The target is CutA, a divalent-cation tolerance protein from Desulfogranum; the sequence used may be one domain of it.

Target sequence: MSQLYIQVQTTVAAEGDAQRLAHQVMEKHLAACVQIAPCNSIYRWQERLEQETEFLCTMKTRADLFPALEQLMDEVHPYELPELIALPLVDGSAAYLQWLEQALQSPEKA

Starting binder, a 74-residue minibinder: QLNLEDFLALGPTPEEQAEWYYLRYLLAQIPPDPNAHPHKKPEGGLSPRTLARRRIRRRMYDLRRRAARRLAAQ

Modelled complex:
């Protein structure tokens, strides 16, 4: 794979926030798609175990676009300390990866 | 990723490097809010501290983008 593709993940509290964030990402061609799914987040905060219902946004994109995506999250993400992590796509079907590349912003414009 | 090593790899000019170091200094003067929650939306919107940090980080991203575009044009 001549390009390094990644899946980037973030969470938000409301579906409306997830939809807005996803459209802003897509408008800038920073992801080929954004998948939105409800989830339950269980974590320890200030010595207490907490649970929140959230919406997981997963974005299929290219590694060299991560800085631009990070900047966009700084501009539009509603959390003070948003989760934003990248996982490598170790492989994918050729047709899917070709589609993914065609949907993404050129590195020059990032 | 606003780390120095990645930025230097893009071949920034001396002026861009100086601005990067200055922005890092400014960011260090405004440490993250210890109450910034990673899984909850703040009730009153983003804190002034978070907004100030994000303004500085935006300038650093702009420097990085400028260097990356120049490198890609070579």
């Amino acid at each position: 794979m001549s390009q390094l593709y990644i899946q980037v993940q973030t969470t938000v509290a409301a579906e409306g926030d997830a939809q807005r964030l996803a459209h802003q990402v897509m408008e800038k061609h920073l992801a080929a798609c954004v998948q939105i799914a409800p989830c339950n987040s269980i974590y320890r905060w200030q010595e207490r175990l907490e649970q929140e219902t959230e919406f997981l946004c997963t974005m299929k994109t290219r590694a060299d676009l991560f800085p631009a995506l990070e900047q966009l999250m700084d501009e539009v993400h509603p959390y003070e300390l948003p989760e934003l992590i990248a996982l490598p796509l170790v492989d994918g079907s050729a047709a899917y990866l070709q589609w993914l590349e065609q949907a993404l912003q050129s590195p020059e414009k990032a | 990723q606003l780390n120095l090593e990645d930025f230097l790899a893009l071949g920034p000019t001396p002026e861009e490097q100086a601005e990067w170091y200055y922005l890092r200094y400014l960011l260090a003067q405004i440490p993250p809010d210890p109450n910034a929650h990673p899984h909850k939306k703040p009730e009153g919107g983003l804190s002034p501290r978070t907004l100030a940090r994000r303004r500085i980080r935006r300038r650093m991203y702009d420097l990085r983008r400028r260097a990356a575009r120049r490198l890609a044009a070579q």

Every structure and outcome below was computed, not measured: each verdict on binding is a prediction that rests on how a modelled interface was rated.

**Step 1: Ala36→Met, Lys41→Arg and Arg54→Gln**

Three substitutions were made in the starting design, two in the binder's long loop and one in its last helix. Together they sent computed binding down, so the starting design remained the parent. Met36 still packed against the target's Glu80, and Arg41 kept both the salt bridge to Asp17 and the packing on Pro78 and Tyr79. Position 54 changed more. The Arg54 side chain had hydrogen-bonded to the backbone of Asp74, Tyr79 and Glu80; Gln54 kept only the bond at Asp74. A shorter, uncharged side chain probably could not span the same stretch, although the three changes were not separated.

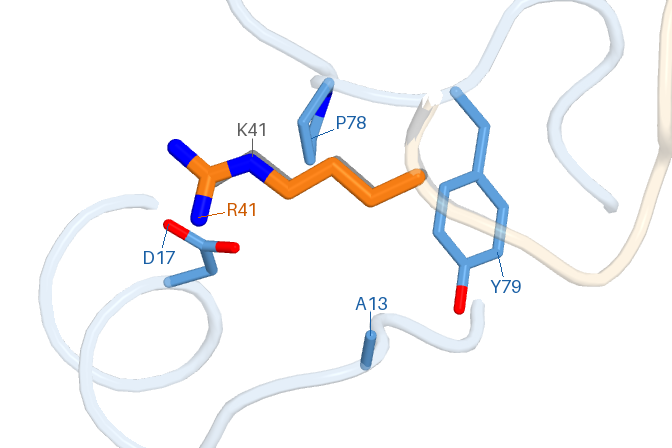
Lys41→Arg beside target residues Ala13, Asp17, Pro78 and Tyr79, with the old side chain in gray, the new one in orange and the target's residues in blue. Dashes in these pictures mark polar contacts in a single prediction; some don't hold up in repeat predictions, and the text doesn't count them.

**Step 2: Tyr61→Arg**

Tyr61, in the last helix, was replaced by arginine. Computed binding went down, and the parent was unchanged. Tyr61 had lain against the target's Pro67, Glu70 and Gln71 and hydrogen-bonded to Glu70. Arg61 kept the contact with Gln71 and formed a salt bridge with Asp74, but it left Pro67 and Glu70. The binder's neighboring Arg64 lost its packing on Pro67 too. The likely reason is that one new charge pair did not repay the loss of an aromatic ring from this patch.

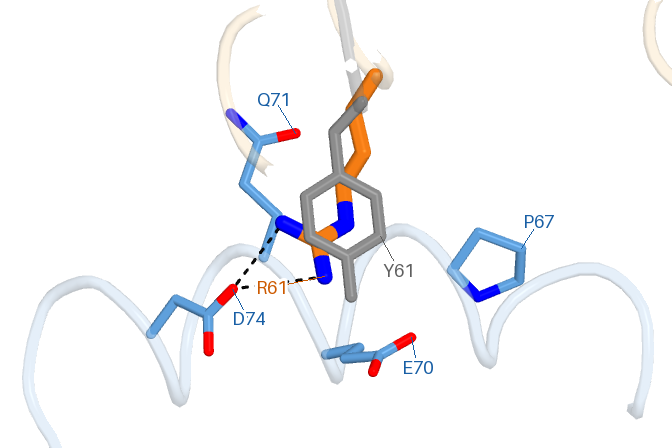
Tyr61→Arg beside target residues Pro67, Glu70, Gln71 and Asp74.

**Step 3: Pro38→Gln, Lys40→Tyr and Arg69→Val**

This step changed two loop residues and one near the end of the last helix. Computed binding fell, and the starting design stayed in place as parent. Pro38 had packed on the target's Trp45 and Leu81; Gln38 touched only Leu81. Lys40 had formed a salt bridge with Glu52, whereas Tyr40 made just slight contact with Tyr79 and Glu80. Val69 lost the side-chain hydrogen bond that Arg69 had made to the backbone of Glu108. Losing the positive charge opposite Glu52 is a plausible part of the cost, but the shares of the three cannot be told apart.

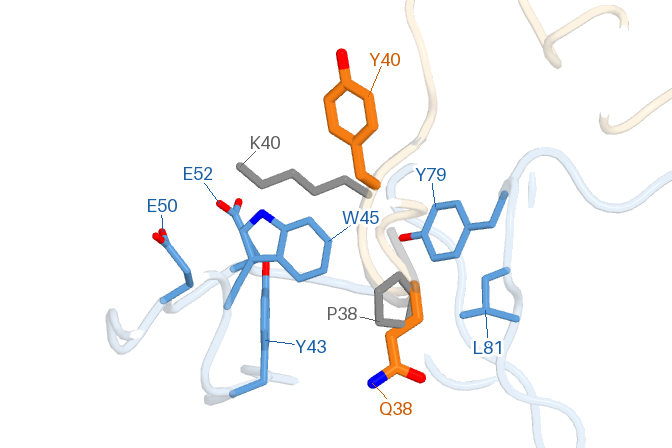
Pro38→Gln and Lys40→Tyr beside target residues Tyr43, Trp45, Glu50, Glu52, Tyr79 and Leu81.

**Step 4: Lys40→Leu, Arg54→Leu and Arg58→Tyr**

Here three basic residues, one in the loop and two in the last helix, gave way to uncharged ones. Computed binding went down by a large margin, and the parent did not change. Before the step, Lys40 had paired with the target's Glu52, Arg58 with Glu75, and Arg54 had held the backbone of Asp74, Tyr79 and Glu80. Afterwards the model placed the binder too uncertainly for any new contacts to be read. Removing three positive charges from a site rich in acidic residues probably weakened the attraction broadly, though no single substitution can be blamed.

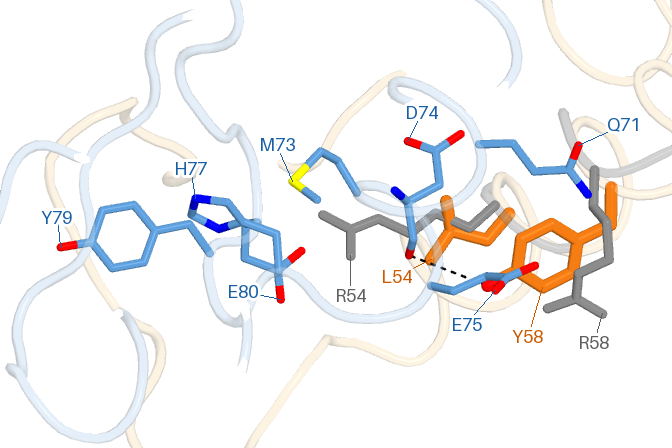
Arg54→Leu and Arg58→Tyr beside target residues Gln71, Met73, Asp74, Glu75, His77, Tyr79 and Glu80.

**Step 5: Asp62→Ser**

Asp62 sat in the last helix, at the margin of the interface, and was changed to serine. Computed binding was essentially unchanged, and the substitution was not carried forward. Asp62 had made only fleeting contact with the target's Gln71, and Ser62 made no lasting contact at all. With so little at stake on either side of the change, a flat result is unsurprising.

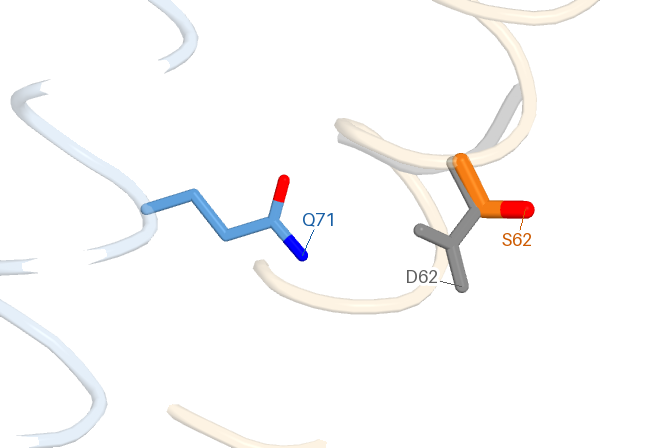
Asp62→Ser beside target residue Gln71.

**Step 6: Arg65→Glu**

One substitution reversed the charge at position 65 of the last helix. Computed binding dropped, leaving the parent as it was. Arg65 had hydrogen-bonded through its side chain to the target's Gln71 and to the backbone of Ala110, the target's last residue, and had also packed on Ala110. Glu65 held none of these. The loop shifted as well: Lys40 gained packing on Tyr43 and Trp45 and His39 on Ser41, while Asn35 lost its hydrogen bond to Gln46, Ala36 its contact with Glu80 and Pro38 its contact with Trp45. An acidic side chain was probably a poor substitute on a binder facing so many acidic target residues.

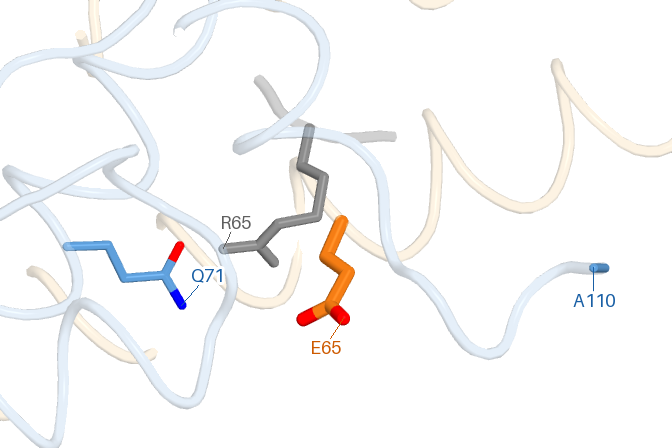
Arg65→Glu beside target residues Gln71 and Ala110.

**Step 7: Pro42→Lys**

Loop residue Pro42 was exchanged for lysine. Computed binding went down, and the starting design was kept. Pro42 had packed on the target's Tyr79 and Glu80; Lys42 stayed against Glu80 but left Tyr79, and no salt bridge appeared. Nearby, Asn35 lost its hydrogen bond to Gln46 and Pro38 its packing on Trp45. Ala36 moved from Glu80 to Leu81, while His39 gained contact with Ser41 and Lys40 with Tyr43. Proline restricts a loop's flexibility, so its removal may have loosened this segment.

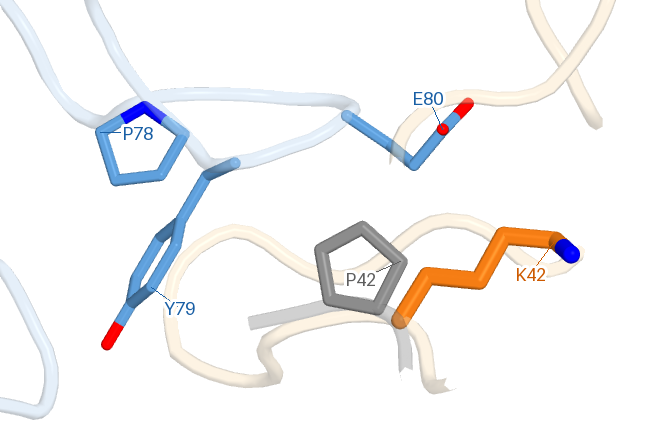
Pro42→Lys beside target residues Pro78, Tyr79 and Glu80.

**Step 8: Ala36→Leu, Lys40→Tyr and Leu46→Val**

All three of these substitutions fell in the loop. The set lowered computed binding, and the parent stood. Leu36 gained a little, packing on the target's Leu81 as well as Glu80. Tyr40 again gave up the salt bridge to Glu52 for slight contact with Tyr79 and Glu80. Val46, smaller than the leucine it replaced, no longer packed firmly on Glu80 and only brushed His77, Pro78, Tyr79 and Glu80. Hydrogen bonds from Asn35 to Gln46 and from the backbone of His39 to Tyr79 also disappeared. The extra contact at position 36 evidently did not offset the rest of the set.

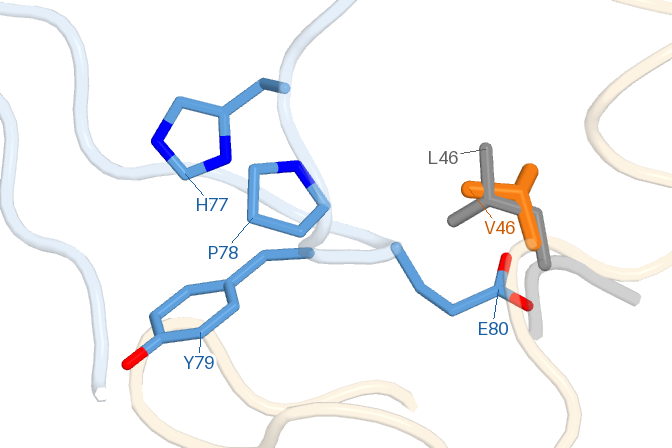
Leu46→Val beside target residues His77, Pro78, Tyr79 and Glu80.

**Step 9: His39→Gly**

His39, in the middle of the loop, lost its side chain altogether. Computed binding went down, and the substitution was dropped. The histidine had packed on the target's Tyr43 and Glu54 and hydrogen-bonded to Glu54, while its backbone bonded to Tyr79. Gly39 retained only the backbone bond. Two contacts arose nearby, a backbone hydrogen bond from Ala36 to Trp45 and packing of Pro38 on Tyr43. These apparently did not make up for the missing imidazole ring, which had served as both a packing surface and a polar partner.

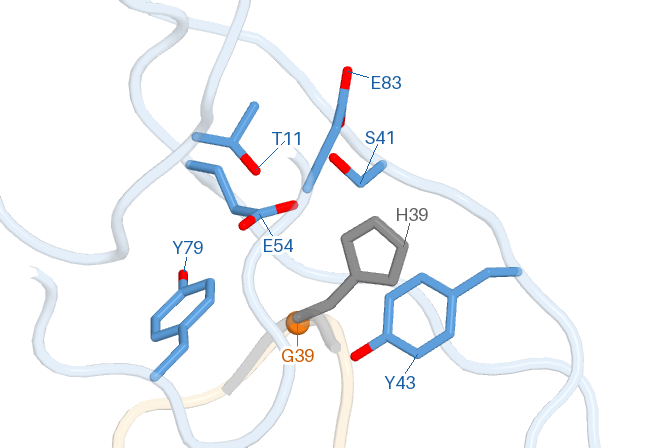
His39→Gly beside target residues Thr11, Ser41, Tyr43, Glu54, Tyr79 and Glu83.

**Step 10: Lys41→Thr, Arg54→Met and Arg64→Glu**

One loop residue and two residues of the last helix changed together, and each lost a positive charge. Computed binding declined, so the parent was retained. Thr41 dropped the salt bridge to the target's Asp17 and made only light contact with Ala13, Pro78 and Tyr79. Met54 still packed on Asp74 but made none of arginine's hydrogen bonds to the backbone, and Glu64 lost the packing on Pro67. Tyr61 let go of Glu70 and moved onto the target's Ala68, and Asn35 lost its bond to Gln46. Weaker charge attraction is a reasonable explanation for the set, not for any one member.

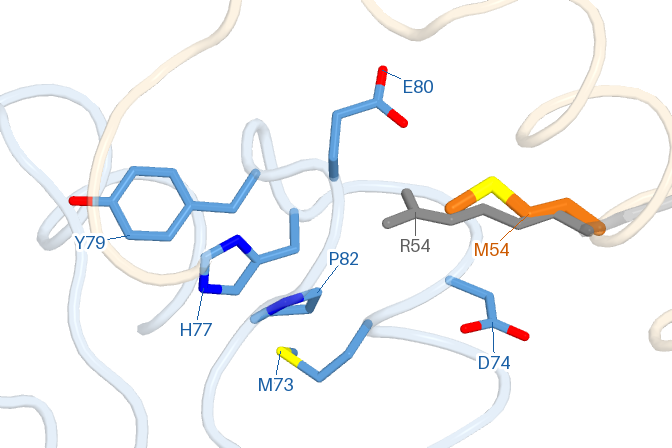
Arg54→Met beside target residues Met73, Asp74, His77, Tyr79, Glu80 and Pro82.

**Step 11: Lys40→Arg**

This time position 40 was changed by itself, from one basic residue to another. Computed binding stayed about level, and the parent kept its lysine. Lys40 had packed on the target's Glu52 and formed a salt bridge with it. Arg40 did both and added a salt bridge to Glu50. The positive charge was thus preserved, and the additional pairing brought no clear predicted gain; the contacts do not show why.

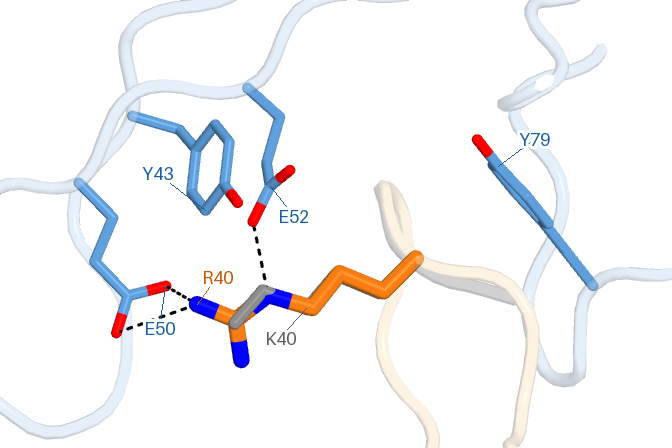
Lys40→Arg beside target residues Tyr43, Glu50, Glu52 and Tyr79.

**Step 12: Lys41→His, Arg58→Lys and Arg64→Met**

Another mixed set altered the loop at 41 and the last helix at 58 and 64. Computed binding went down, and the starting design continued as parent. His41 packed on the target's Ala13, Pro78 and Tyr79 but lost the salt bridge to Asp17. Lys58 kept its charge yet only grazed Glu75, with which Arg58 had formed a salt bridge. Met64 lost arginine's contact with Pro67, and Asn35 its hydrogen bond to Gln46. The loss of two salt bridges may account for much of the drop, though the set was never split.

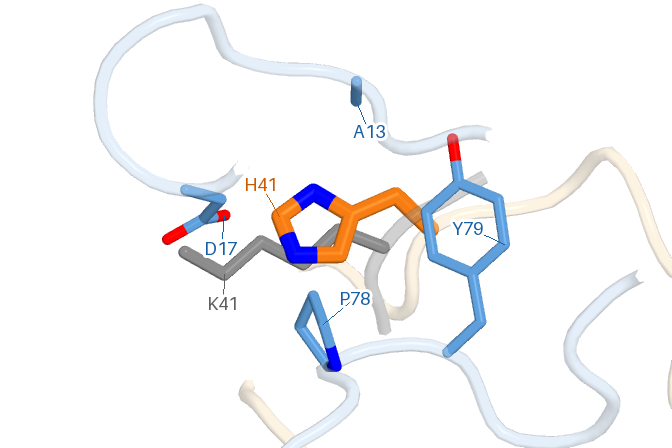
Lys41→His beside target residues Ala13, Asp17, Pro78 and Tyr79.

**Step 13: Tyr61→Phe**

Position 61 was revisited with a substitution that removed only the tyrosine's hydroxyl group. Computed binding went up, and the design with Phe61 became the new parent. The ring still packed on the target's Pro67, Glu70 and Gln71, while the hydrogen bond to Glu70 was gone. Since arginine had failed here and phenylalanine succeeded, the aromatic surface seems to have mattered more than the polar group, which may have cost more to bury than its bond returned.

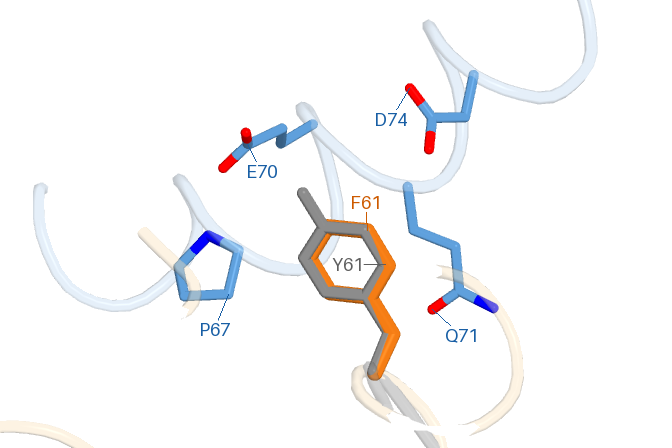
Tyr61→Phe beside target residues Pro67, Glu70, Gln71 and Asp74.

**Step 14: Gln1→Ser, Lys40→Arg and Arg57→Lys**

Starting from the Phe61 parent, this step changed the first residue, the loop at 40 and the last helix at 57. Computed binding went down, and the parent was left alone. Ser1 repeated glutamine's contacts, packing on the target's Phe66 and hydrogen-bonding through its backbone to Glu70. Arg40 bridged Glu50 and Glu52 but no longer packed on Glu52. Lys57 kept the salt bridge to Asp74 and lost the one to Glu70. Elsewhere, Arg58 gained a salt bridge to Glu75 and Asp62 a hydrogen bond to Gln71, while Arg54 exchanged the backbone of Glu80 for that of His77. The lost pairing at 57 is a possible cause, not an isolated one.

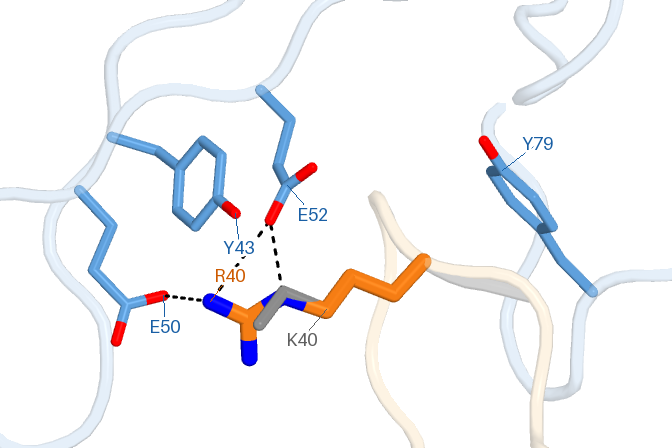
Lys40→Arg, made alongside Gln1→Ser and Arg57→Lys, beside target residues Tyr43, Glu50, Glu52 and Tyr79.

**Step 15: Gln1→Ser, Lys40→Arg and Ala67→Val**

The changes at 1 and 40 were made again, now with Ala67→Val in the last helix and Arg57 left intact. Computed binding rose, and this design became the parent. Ser1 kept its earlier contacts and added a side-chain hydrogen bond to the target's Glu70. Arg40 bridged Glu50 and Glu52 and packed on Glu52, and Asp62 gained a hydrogen bond to Gln71. Neither Ala67 nor Val67 held lasting contact with the target, so any contribution from valine would have been indirect. The added polar contacts fit the rise, but the three substitutions share the credit.

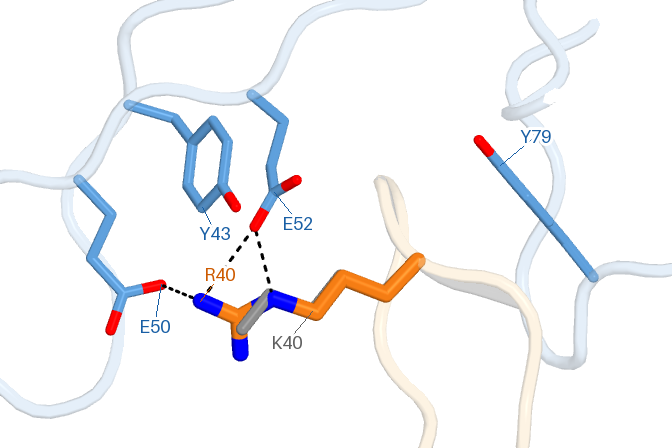
Lys40→Arg, made alongside Gln1→Ser and Ala67→Val, beside target residues Tyr43, Glu50, Glu52 and Tyr79.

**Step 16: Arg64→Trp, Arg65→Gln and Ala68→Leu**

Three substitutions, all in the last helix, were made in the newest parent. They brought computed binding down, and the parent was kept. Trp64 only skimmed the target's Pro67, where Arg64 had packed, and Gln65 lost the hydrogen bond to Gln71. The binder's residue 68 made no lasting contact as either alanine or leucine. Arg58 and Phe61 gained packing on Gln71 and the target's Ala68, but Ser1 lost all its contacts with Phe66 and Glu70. The bulky tryptophan may have disturbed the fit, although the set does not prove it.

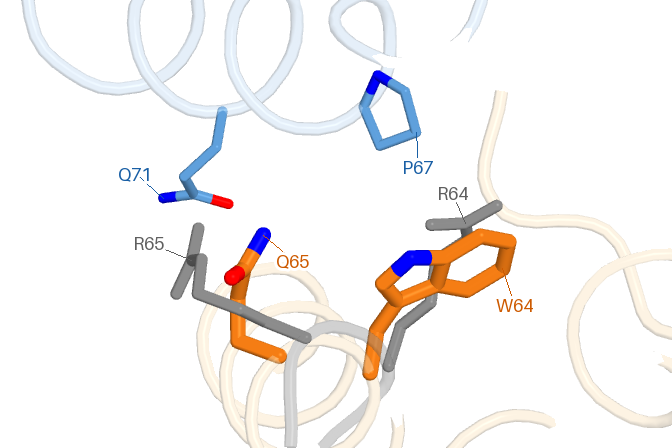
Arg64→Trp and Arg65→Gln beside target residues Pro67 and Gln71.

**The final design and its lessons**

The best design overall was the one from step 15, which carried Ser1, Arg40, Phe61 and Val67. Its computed binding was far above that of the starting design, and its interface was modelled with confidence. Whether it binds in reality is unknown.

Final binder: SLNLEDFLALGPTPEEQAEWYYLRYLLAQIPPDPNAHPHRKPEGGLSPRTLARRRIRRRMFDLRRRVARRLAAQ

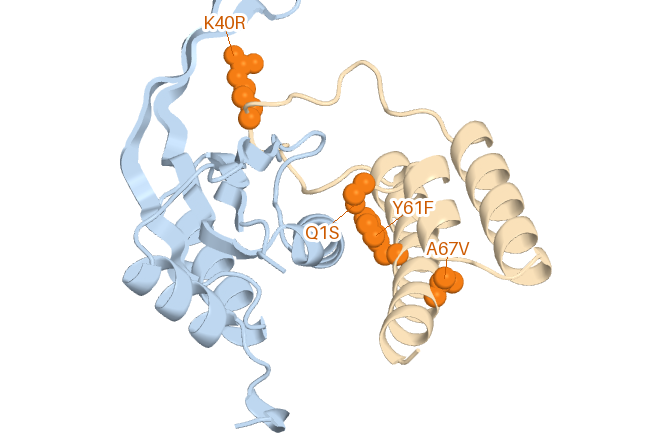
The whole final complex, with the target in pale blue, the binder in pale orange and the side chains that differ from the start as orange spheres.

What the predictions favored was a basic binder with a few well-placed packing residues, set against an acidic target surface. The clearest lesson came from position 61, beside the target's Pro67, Glu70 and Gln71: it wanted an aromatic ring, preferably without a hydroxyl, and not a charged chain. Single substitutions also supported His39, which reached Tyr43 and Glu54; Pro42, against Tyr79 and Glu80; and a basic residue rather than an acidic one at 65, near Gln71.

Position 40 called for a positive charge facing Glu50 and Glu52. Lysine and arginine performed alike when exchanged alone, while tyrosine and leucine appeared only in sets that did worse. Arg54, which held the backbone of Asp74, Tyr79 and Glu80, was never improved upon: glutamine, leucine and methionine all came in losing sets. The same caution applies to keeping Lys41 near Asp17, Arg57 near Glu70 and Asp74, Arg64 on Pro67, and Leu46 on Glu80.

Small residues sufficed at the edges. Ser1 did well in one set and poorly in another, and Asp62 tolerated serine. The main things to avoid were stripping positive charge from the binder, cutting away loop side chains that fill the surface around Tyr43 and Tyr79, and assuming that one new contact will pay for several lost ones.